# Side-chain replacements in a minibinder for an Actinomycetota regulatory protein

The target is a regulatory protein from Actinomycetota, possibly a single domain of it.

Target sequence: MRLPIETSNLTFIVVAPPQPVLDFDSKQPRVDANGQPIFTFGVVALGSEGADIINVKVSTEPKGLVLGGQVKVAGLVATTWAMGDRNGVSFRAERVEVLSGPATKAPVAA

Starting binder sequence: SVPARIRLYIRAYQGLLARRRKRWIPYIRDFLRLLGRPVRAYGDPEFERQFRELERRYAEFAA

This is the structural model for those sequences.
């Protein structure tokens, strides 16, 4: 079941930089329906109810995602899955935009 | 702003530690290392106290 997520009240902070998703059996890059390579990255999703770490998939390599950077995640959809007695949720976004770098940039890079 | 980002990171750490998810330990560790320098550089004693408390909670949880 596909569940669109309202993100206007969520803050996203990068905790794992993007990596390509590989098909386990073929070892080839997994692609979307348009043939674009799929990437995964990890974020803290921070809201009024607490925090979670989720892994998000996108169809193009996102750029500028560094540890501690704040991002906007557009078109976030959770998909529920079940295989036997196991179940889970996968996350996919249409787009990700960098809002700011990590706080560790205290010295301003000219 | 710098203090707003420090508060944001502290809130994130508090939220993550509260979930007690052992598989998140590597993420919490790396994120905690990222926070230490900005907190010391900014110099607010309240942020320093909160950061030390987070370090204690992490050490207890990850032990």
């Amino acid at each position: 079941m596909r569940l669109p997520i309202e993100t206007s009240n969520l803050t996203f902070i990068v905790v794992a930089p993007p990596q390509p998703v590989l098909d386990f059996d073929s070892k080839q890059p997994r692609v979307d329906a348009n043939g674009q390579p799929i990437f995964t990255f990890g974020v803290v999703a921070l809201g009024s109810e607490g925090a979670d770490i989720i892994n998000v998939k996108v169809s193009t390599e996102p750029k500028g995602l560094v540890l501690g950077g704040q991002v906007k995640v557009a078109g976030l959809v959770a998909t529920t899955w079940a295989m036997g007695d196991r179940n889970g949720v996968s996350f996919r976004a249409e787009r990700v935009e960098v809002l700011s770098g990590p706080a560790t940039k205290a010295p301003v890079a000219a | 702003s710098v203090p707003a980002r420090i508060r944001l990171y502290i809130r994130a750490y508090q939220g993550l530690l509260a979930r007690r998810r052992k598989r998140w330990i590597p993420y919490i560790r790396d994120f905690l290392r990222l926070l230490g320098r900005p907190v010391r550089a900014y110099g607010d004693p309240e942020f320093e106290r909160q950061f030390r408390e987070l370090e204690r909670r992490y050490a207890e949880f990850a032990a």

All structures and outcomes here are computed predictions, with no experimental check.

## Asp30→Pro + Tyr58→Phe

Gain, loss or no change from Asp30→Pro + Tyr58→Phe in the starting binder?

Result: A predicted gain, and this variant becomes the parent. Position 30, in the binder's second helix, only grazes target Leu67 with either side chain, and position 58, in the third, makes no lasting target contact. Elsewhere, binder Tyr27 gains packing against target Ala16, and binder Phe31 against target Val44. The benefit may be indirect, and neither replacement can be credited alone.

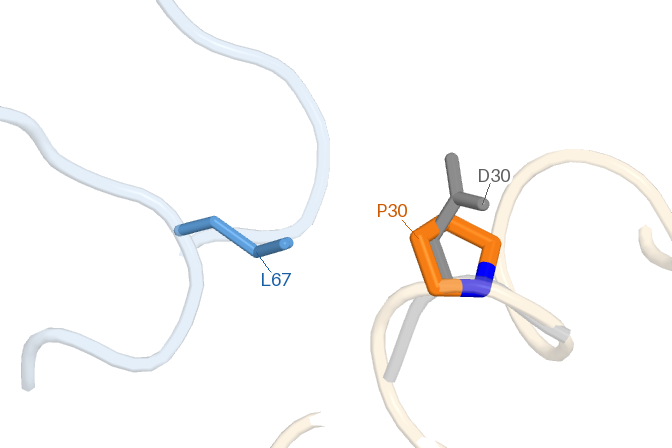
Asp30→Pro beside target Leu67, with the old side chain gray, the new one orange and the target residue blue. The close-ups each come from a single predicted structure, whose polar contacts are dashed; only those that persist from model to model count as bonds in the text.

## Pro30→Tyr

Does Pro30→Tyr leave binding unchanged?

Result: No, predicted binding drops sharply. Tyrosine rests against target Leu67, which proline only brushes, but binder Leu34 loses that same partner and binder Tyr27 loses target Ala16. The large ring may displace more useful packing.

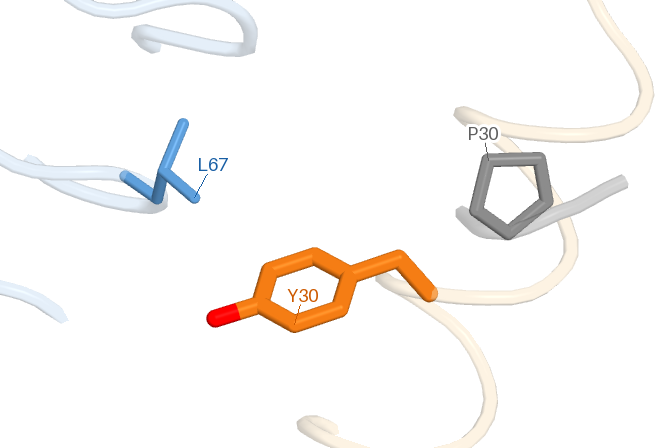
Pro30→Tyr beside target Leu67.

## Phe31→Ile

How do you expect Phe31→Ile to affect complex formation?

Result: Complex formation is predicted to be strongly disfavoured. The parent's Phe31 reaches from the second helix to target Ile13, Val15 and Val44, a hydrophobic patch on the strands. The variant cannot be placed reliably. Isoleucine is also hydrophobic, so the ring's reach and flat shape probably matter.

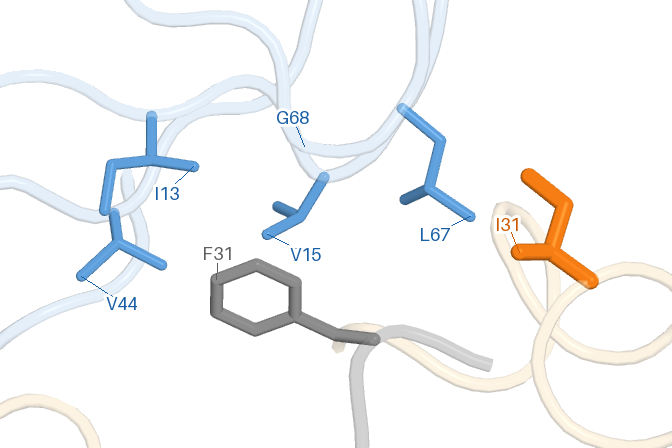
Phe31→Ile overlaid on the parent's pose, near target Ile13, Val15 and Val44.

## Leu16→Phe

Gain, loss or no change from Leu16→Phe?

Result: A large predicted loss. Leu16, in the binder's first helix, nestles among target Val44, Ala51, Asp52 and Ile53. With phenylalanine, no dependable arrangement of the complex emerges, suggesting that the ring is too bulky for this site.

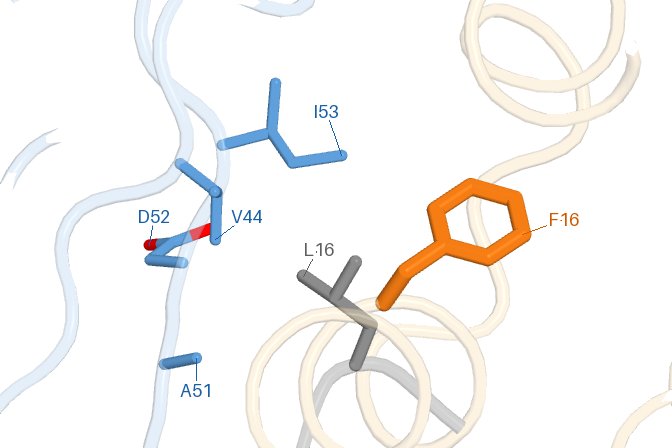
Leu16→Phe with target Val44, Ala51, Asp52 and Ile53.

## Ala12→Arg + Leu16→His

Does Ala12→Arg + Leu16→His leave binding unchanged?

Result: No, modelled binding falls steeply. In the parent's first helix, Ala12 lightly touches target Ile13, Val44, Leu46 and Ala51, one turn from binder Leu16. The variant's position is uncertain. Arginine may crowd a tight space and histidine may be too polar for leucine's site, but their effects cannot be separated.

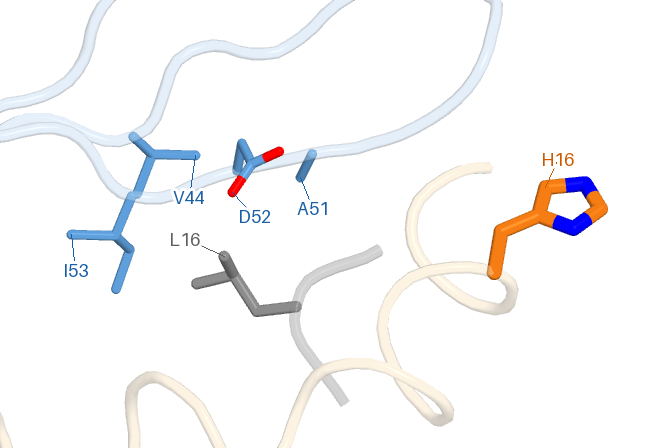
Leu16→His overlaid on the parent's pose, near target Val44, Ala51, Asp52 and Ile53.

## Leu8→Ala

What do you predict for complex formation with Leu8→Ala?

Result: It is predicted to be heavily disfavoured. The parent's Leu8, in the first helix, lies against target Thr11, Ile13 and Gln70. The variant has no convincing fit, plausibly because alanine's methyl group is too short to cover this surface.

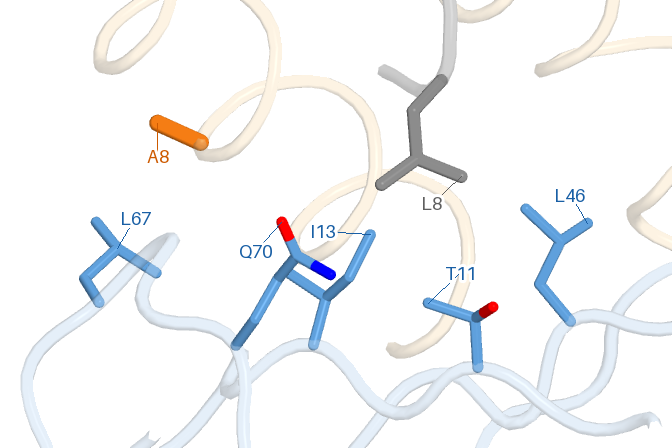
Leu8→Ala overlaid on the parent's pose, near target Thr11, Ile13 and Gln70.

## Trp24→Asp

Gain, loss or no change from Trp24→Asp?

Result: Essentially no predicted change, so the parent keeps Trp24. This second-helix tryptophan contacts target Asp52 and Ile53, while aspartate retains only Ile53. Binder Arg19 loses its hydrogen bond to the target Ala51 backbone but gains packing against target Asp52. Binder Arg21 forms a salt bridge to that aspartate, and binder Ala12 settles against target Val44. These adjustments may offset the missing ring.

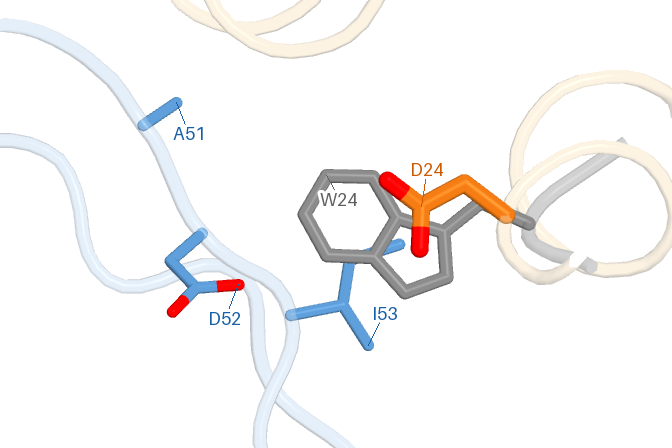
Trp24→Asp with target Ala51, Asp52 and Ile53.

## Leu16→Gln

Does Leu16→Gln leave binding unchanged?

Result: No, binding is predicted to be far weaker. Leucine's fit against target Val44 and Ile53 gives way to an unresolved binding mode. Glutamine is similar in size, so its polar amide is the likely problem.

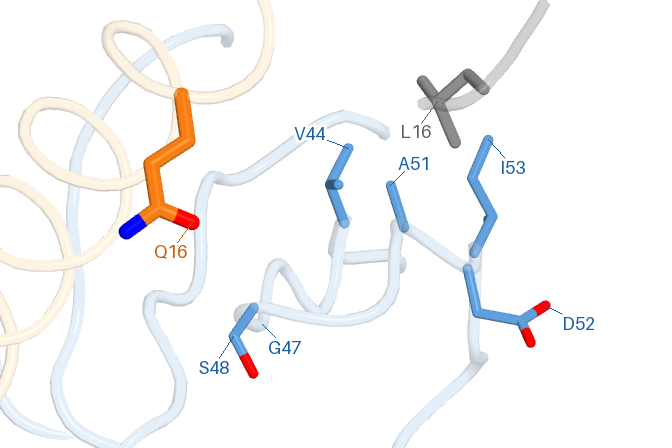
Leu16→Gln overlaid on the parent's pose, near target Val44, Ala51, Asp52 and Ile53.

## Arg11→Tyr

How do you expect Arg11→Tyr to affect complex formation?

Result: Complex formation is predicted to be strongly disfavoured. Arg11, in the parent's first helix, leans on target Leu46 and hydrogen-bonds to the target Gly47 backbone. The variant's placement is doubtful, perhaps because a rigid ring cannot do both jobs of the long, flexible arginine.

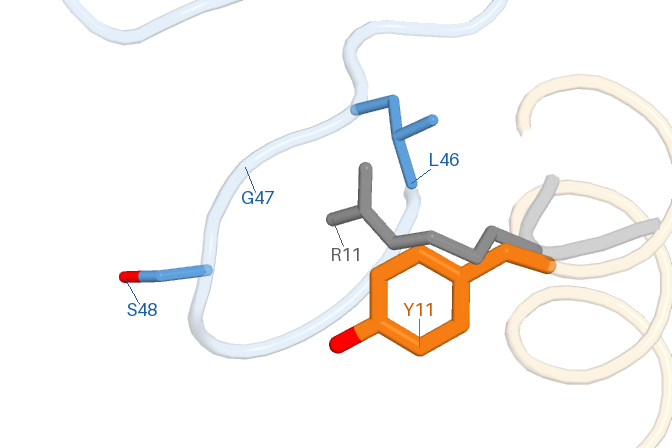
Arg11→Tyr overlaid on the parent's pose, near target Leu46, Gly47 and Ser48.

## Arg19→Phe

Gain, loss or no change from Arg19→Phe?

Result: A large predicted loss. From the first helix, binder Arg19 hydrogen-bonds to the target Ala51 backbone and forms a salt bridge with target Asp52. Phenylalanine merely skims Ala51, and binder Phe31 also loses target Val44. The missing polar interactions probably explain much of the drop.

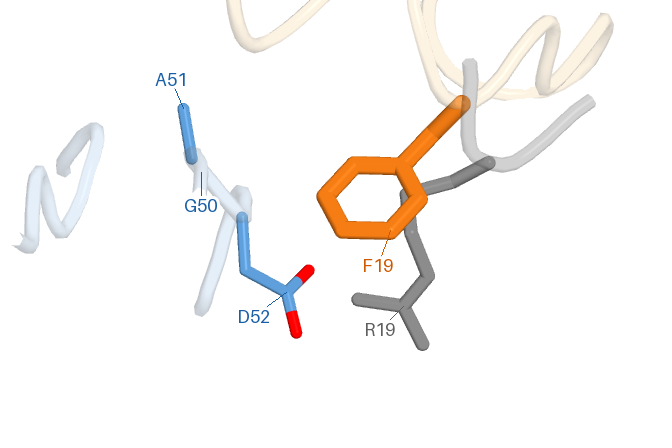
Arg19→Phe with target Gly50, Ala51 and Asp52.

## Leu8→Phe + Leu16→Pro

Does Leu8→Phe + Leu16→Pro leave binding unchanged?

Result: No, computed binding is much poorer. Both leucines pack against the target's strands in the parent, whereas the variant yields no trustworthy complex. Proline may distort the first helix and phenylalanine may crowd target Ile13, but neither effect is isolated.

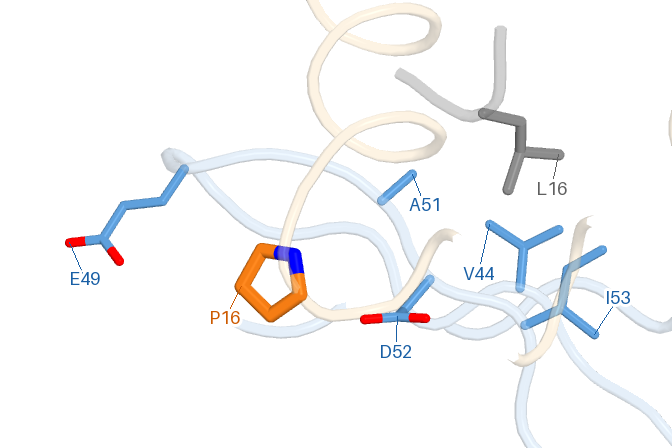
Leu16→Pro overlaid on the parent's pose, near target Val44, Ala51, Asp52 and Ile53.

## Leu16→Arg

What do you predict for complex formation with Leu16→Arg?

Result: It is predicted to be heavily disfavoured. The new contacts cannot be assigned, but arginine would bring length and charge to where leucine meets target Val44 and Ile53. Together with the earlier replacements here, this suggests a need for a compact, hydrophobic residue that suits a helix.

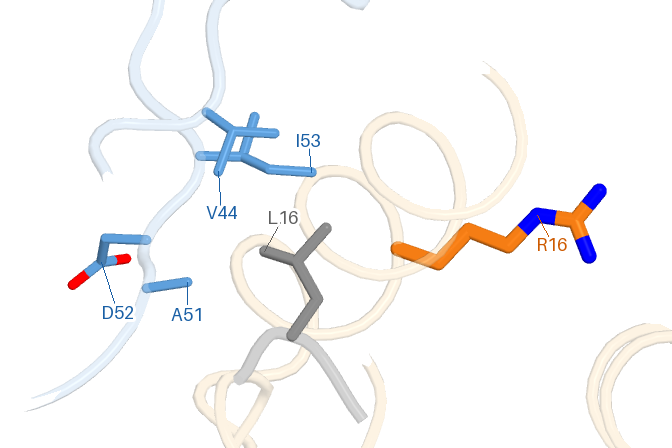
Leu16→Arg overlaid on the parent's pose, near target Val44, Ala51, Asp52 and Ile53.

## Gly15→Trp

Gain, loss or no change from Gly15→Trp?

Result: A large predicted loss. The parent's Gly15, in the first helix, makes only glancing contact with target Ala51, yet the variant finds no reliable position. The helix may pass too close to the target to admit an indole ring.

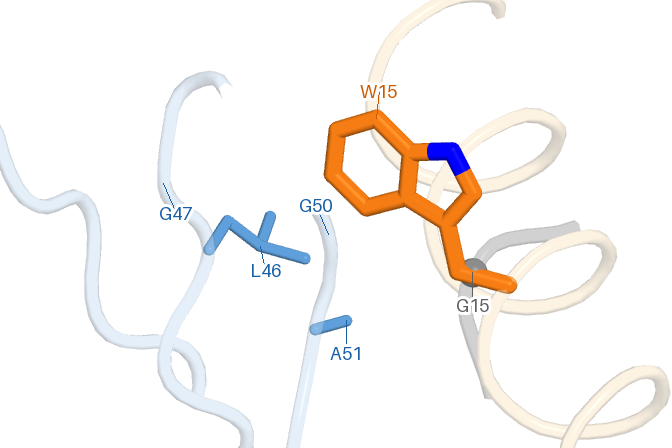
Gly15→Trp with target Leu46, Gly47, Gly50 and Ala51.

## Gly15→Val

Does Gly15→Val leave binding unchanged?

Result: No, predicted binding falls sharply. Valine adds packing against target Gly50 and Ala51, but binder Phe31 loses target Val44. Even this smaller side chain may wedge the surfaces apart, so an added contact need not help.

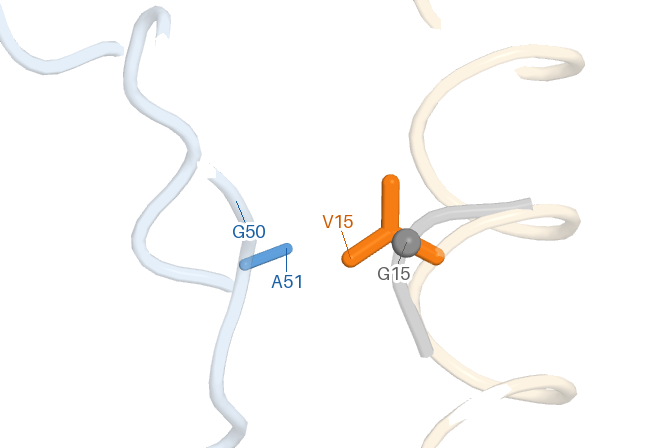
Gly15→Val with target Gly50 and Ala51.

## Tyr9→Arg + Arg19→Leu

How do you expect Tyr9→Arg + Arg19→Leu to affect complex formation?

Result: Complex formation is predicted to be strongly disfavoured. Tyr9, in the parent's first helix, covers target Ile13 and Gly68 and hydrogen-bonds to the Gly68 backbone. Leucine at binder position 19 cannot reproduce arginine's polar links to target Ala51 and Asp52. The variant's orientation is unclear, and either replacement, or both, could be responsible.

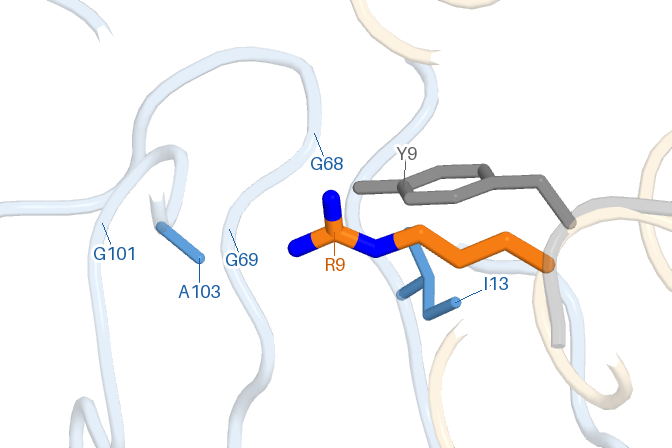
Tyr9→Arg with target Ile13, Gly68 and Gly69.

## Pro38→Glu

Gain, loss or no change from Pro38→Glu?

Result: A predicted gain, and this variant becomes the parent. Pro38, in the second helix, has no stable target contact, while glutamate brushes target Pro102 and Ala103. Binder Arg5 gains packing against Pro102, although binder Leu8 loses target Gln70 and binder Phe31 loses target Val44. Removing proline may relax the helix, but the contacts alone do not explain the gain.

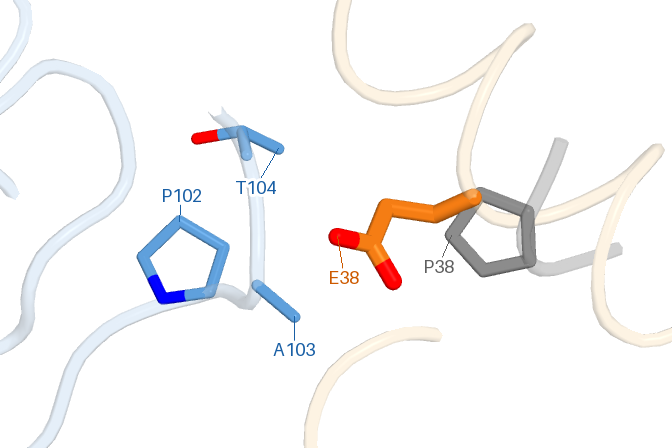
Pro38→Glu with target Pro102, Ala103 and Thr104.

## Tyr13→Ala

Does Tyr13→Ala leave binding unchanged?

Result: No, predicted binding goes up, and this variant becomes the parent. Neither side chain at this first-helix position touches the target consistently, so contacts offer no explanation. Alanine's strong preference for helices may contribute.

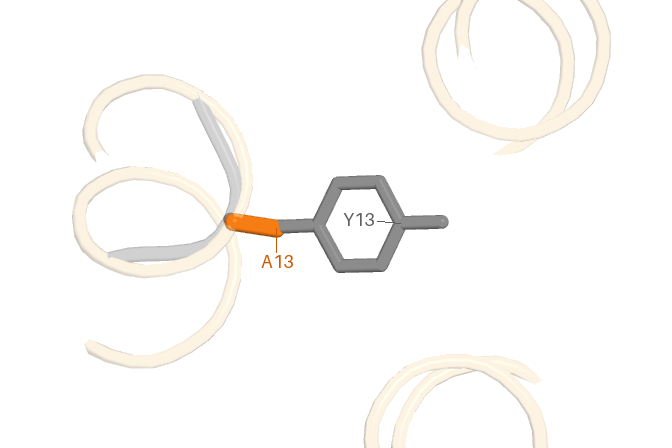
Tyr13→Ala, with no target residue near enough to draw.

## Arg37→Glu

What do you predict for complex formation with Arg37→Glu?

Result: It is predicted to be essentially unaffected, and the parent keeps Arg37. Neither side chain at this second-helix position engages the target steadily, which may be why reversing the charge matters little.

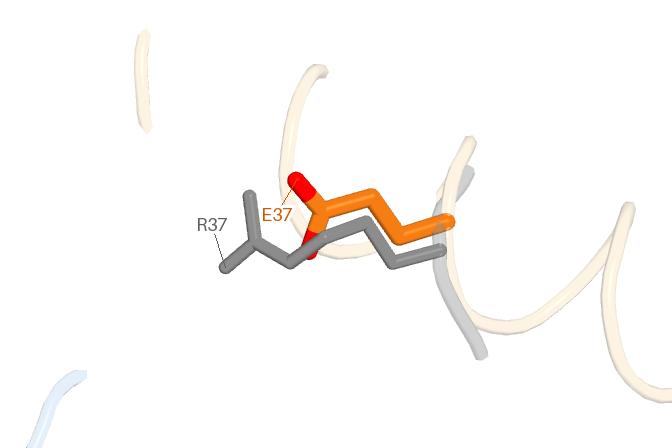
Arg37→Glu, with no target residue near enough to draw.

## What the predictions favour

The best design overall carries Tyr13→Ala + Asp30→Pro + Pro38→Glu + Tyr58→Phe and is predicted to bind far better than the starting binder.

Its sequence: SVPARIRLYIRAAQGLLARRRKRWIPYIRPFLRLLGREVRAYGDPEFERQFRELERRFAEFAA

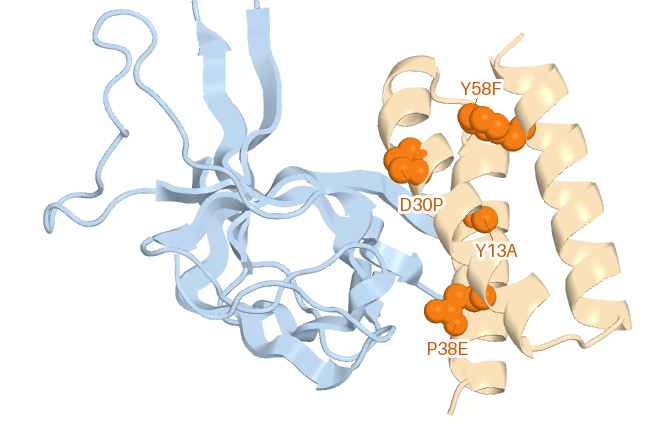
The whole final complex, with the target pale blue, the binder pale orange and side chains that differ from the start as orange spheres.

The predictions favour a binder that covers the target's hydrophobic strand surface at Ile13, Val15, Val44 and Ile53. On the binder, this means leucines at 8 and 16 and phenylalanine at 31, flanked by arginines at 11, against target Leu46, and at 19, paired with target Asp52. Binder Arg5, Tyr9, Tyr27 and Leu34 extend the interface, though none is replaced alone. Binder Trp24 also makes contact, but can give way to aspartate with little effect.

Away from this core, the predictions prefer alanine at binder position 13, glutamate at 38 and, as a pair, proline at 30 with phenylalanine at 58. They argue against adding bulk at binder Gly15, placing tyrosine at 30, shrinking Leu8 or Phe31, exchanging Arg11 or Arg19 for an aromatic residue, and putting anything bulky, polar or charged in place of Leu16.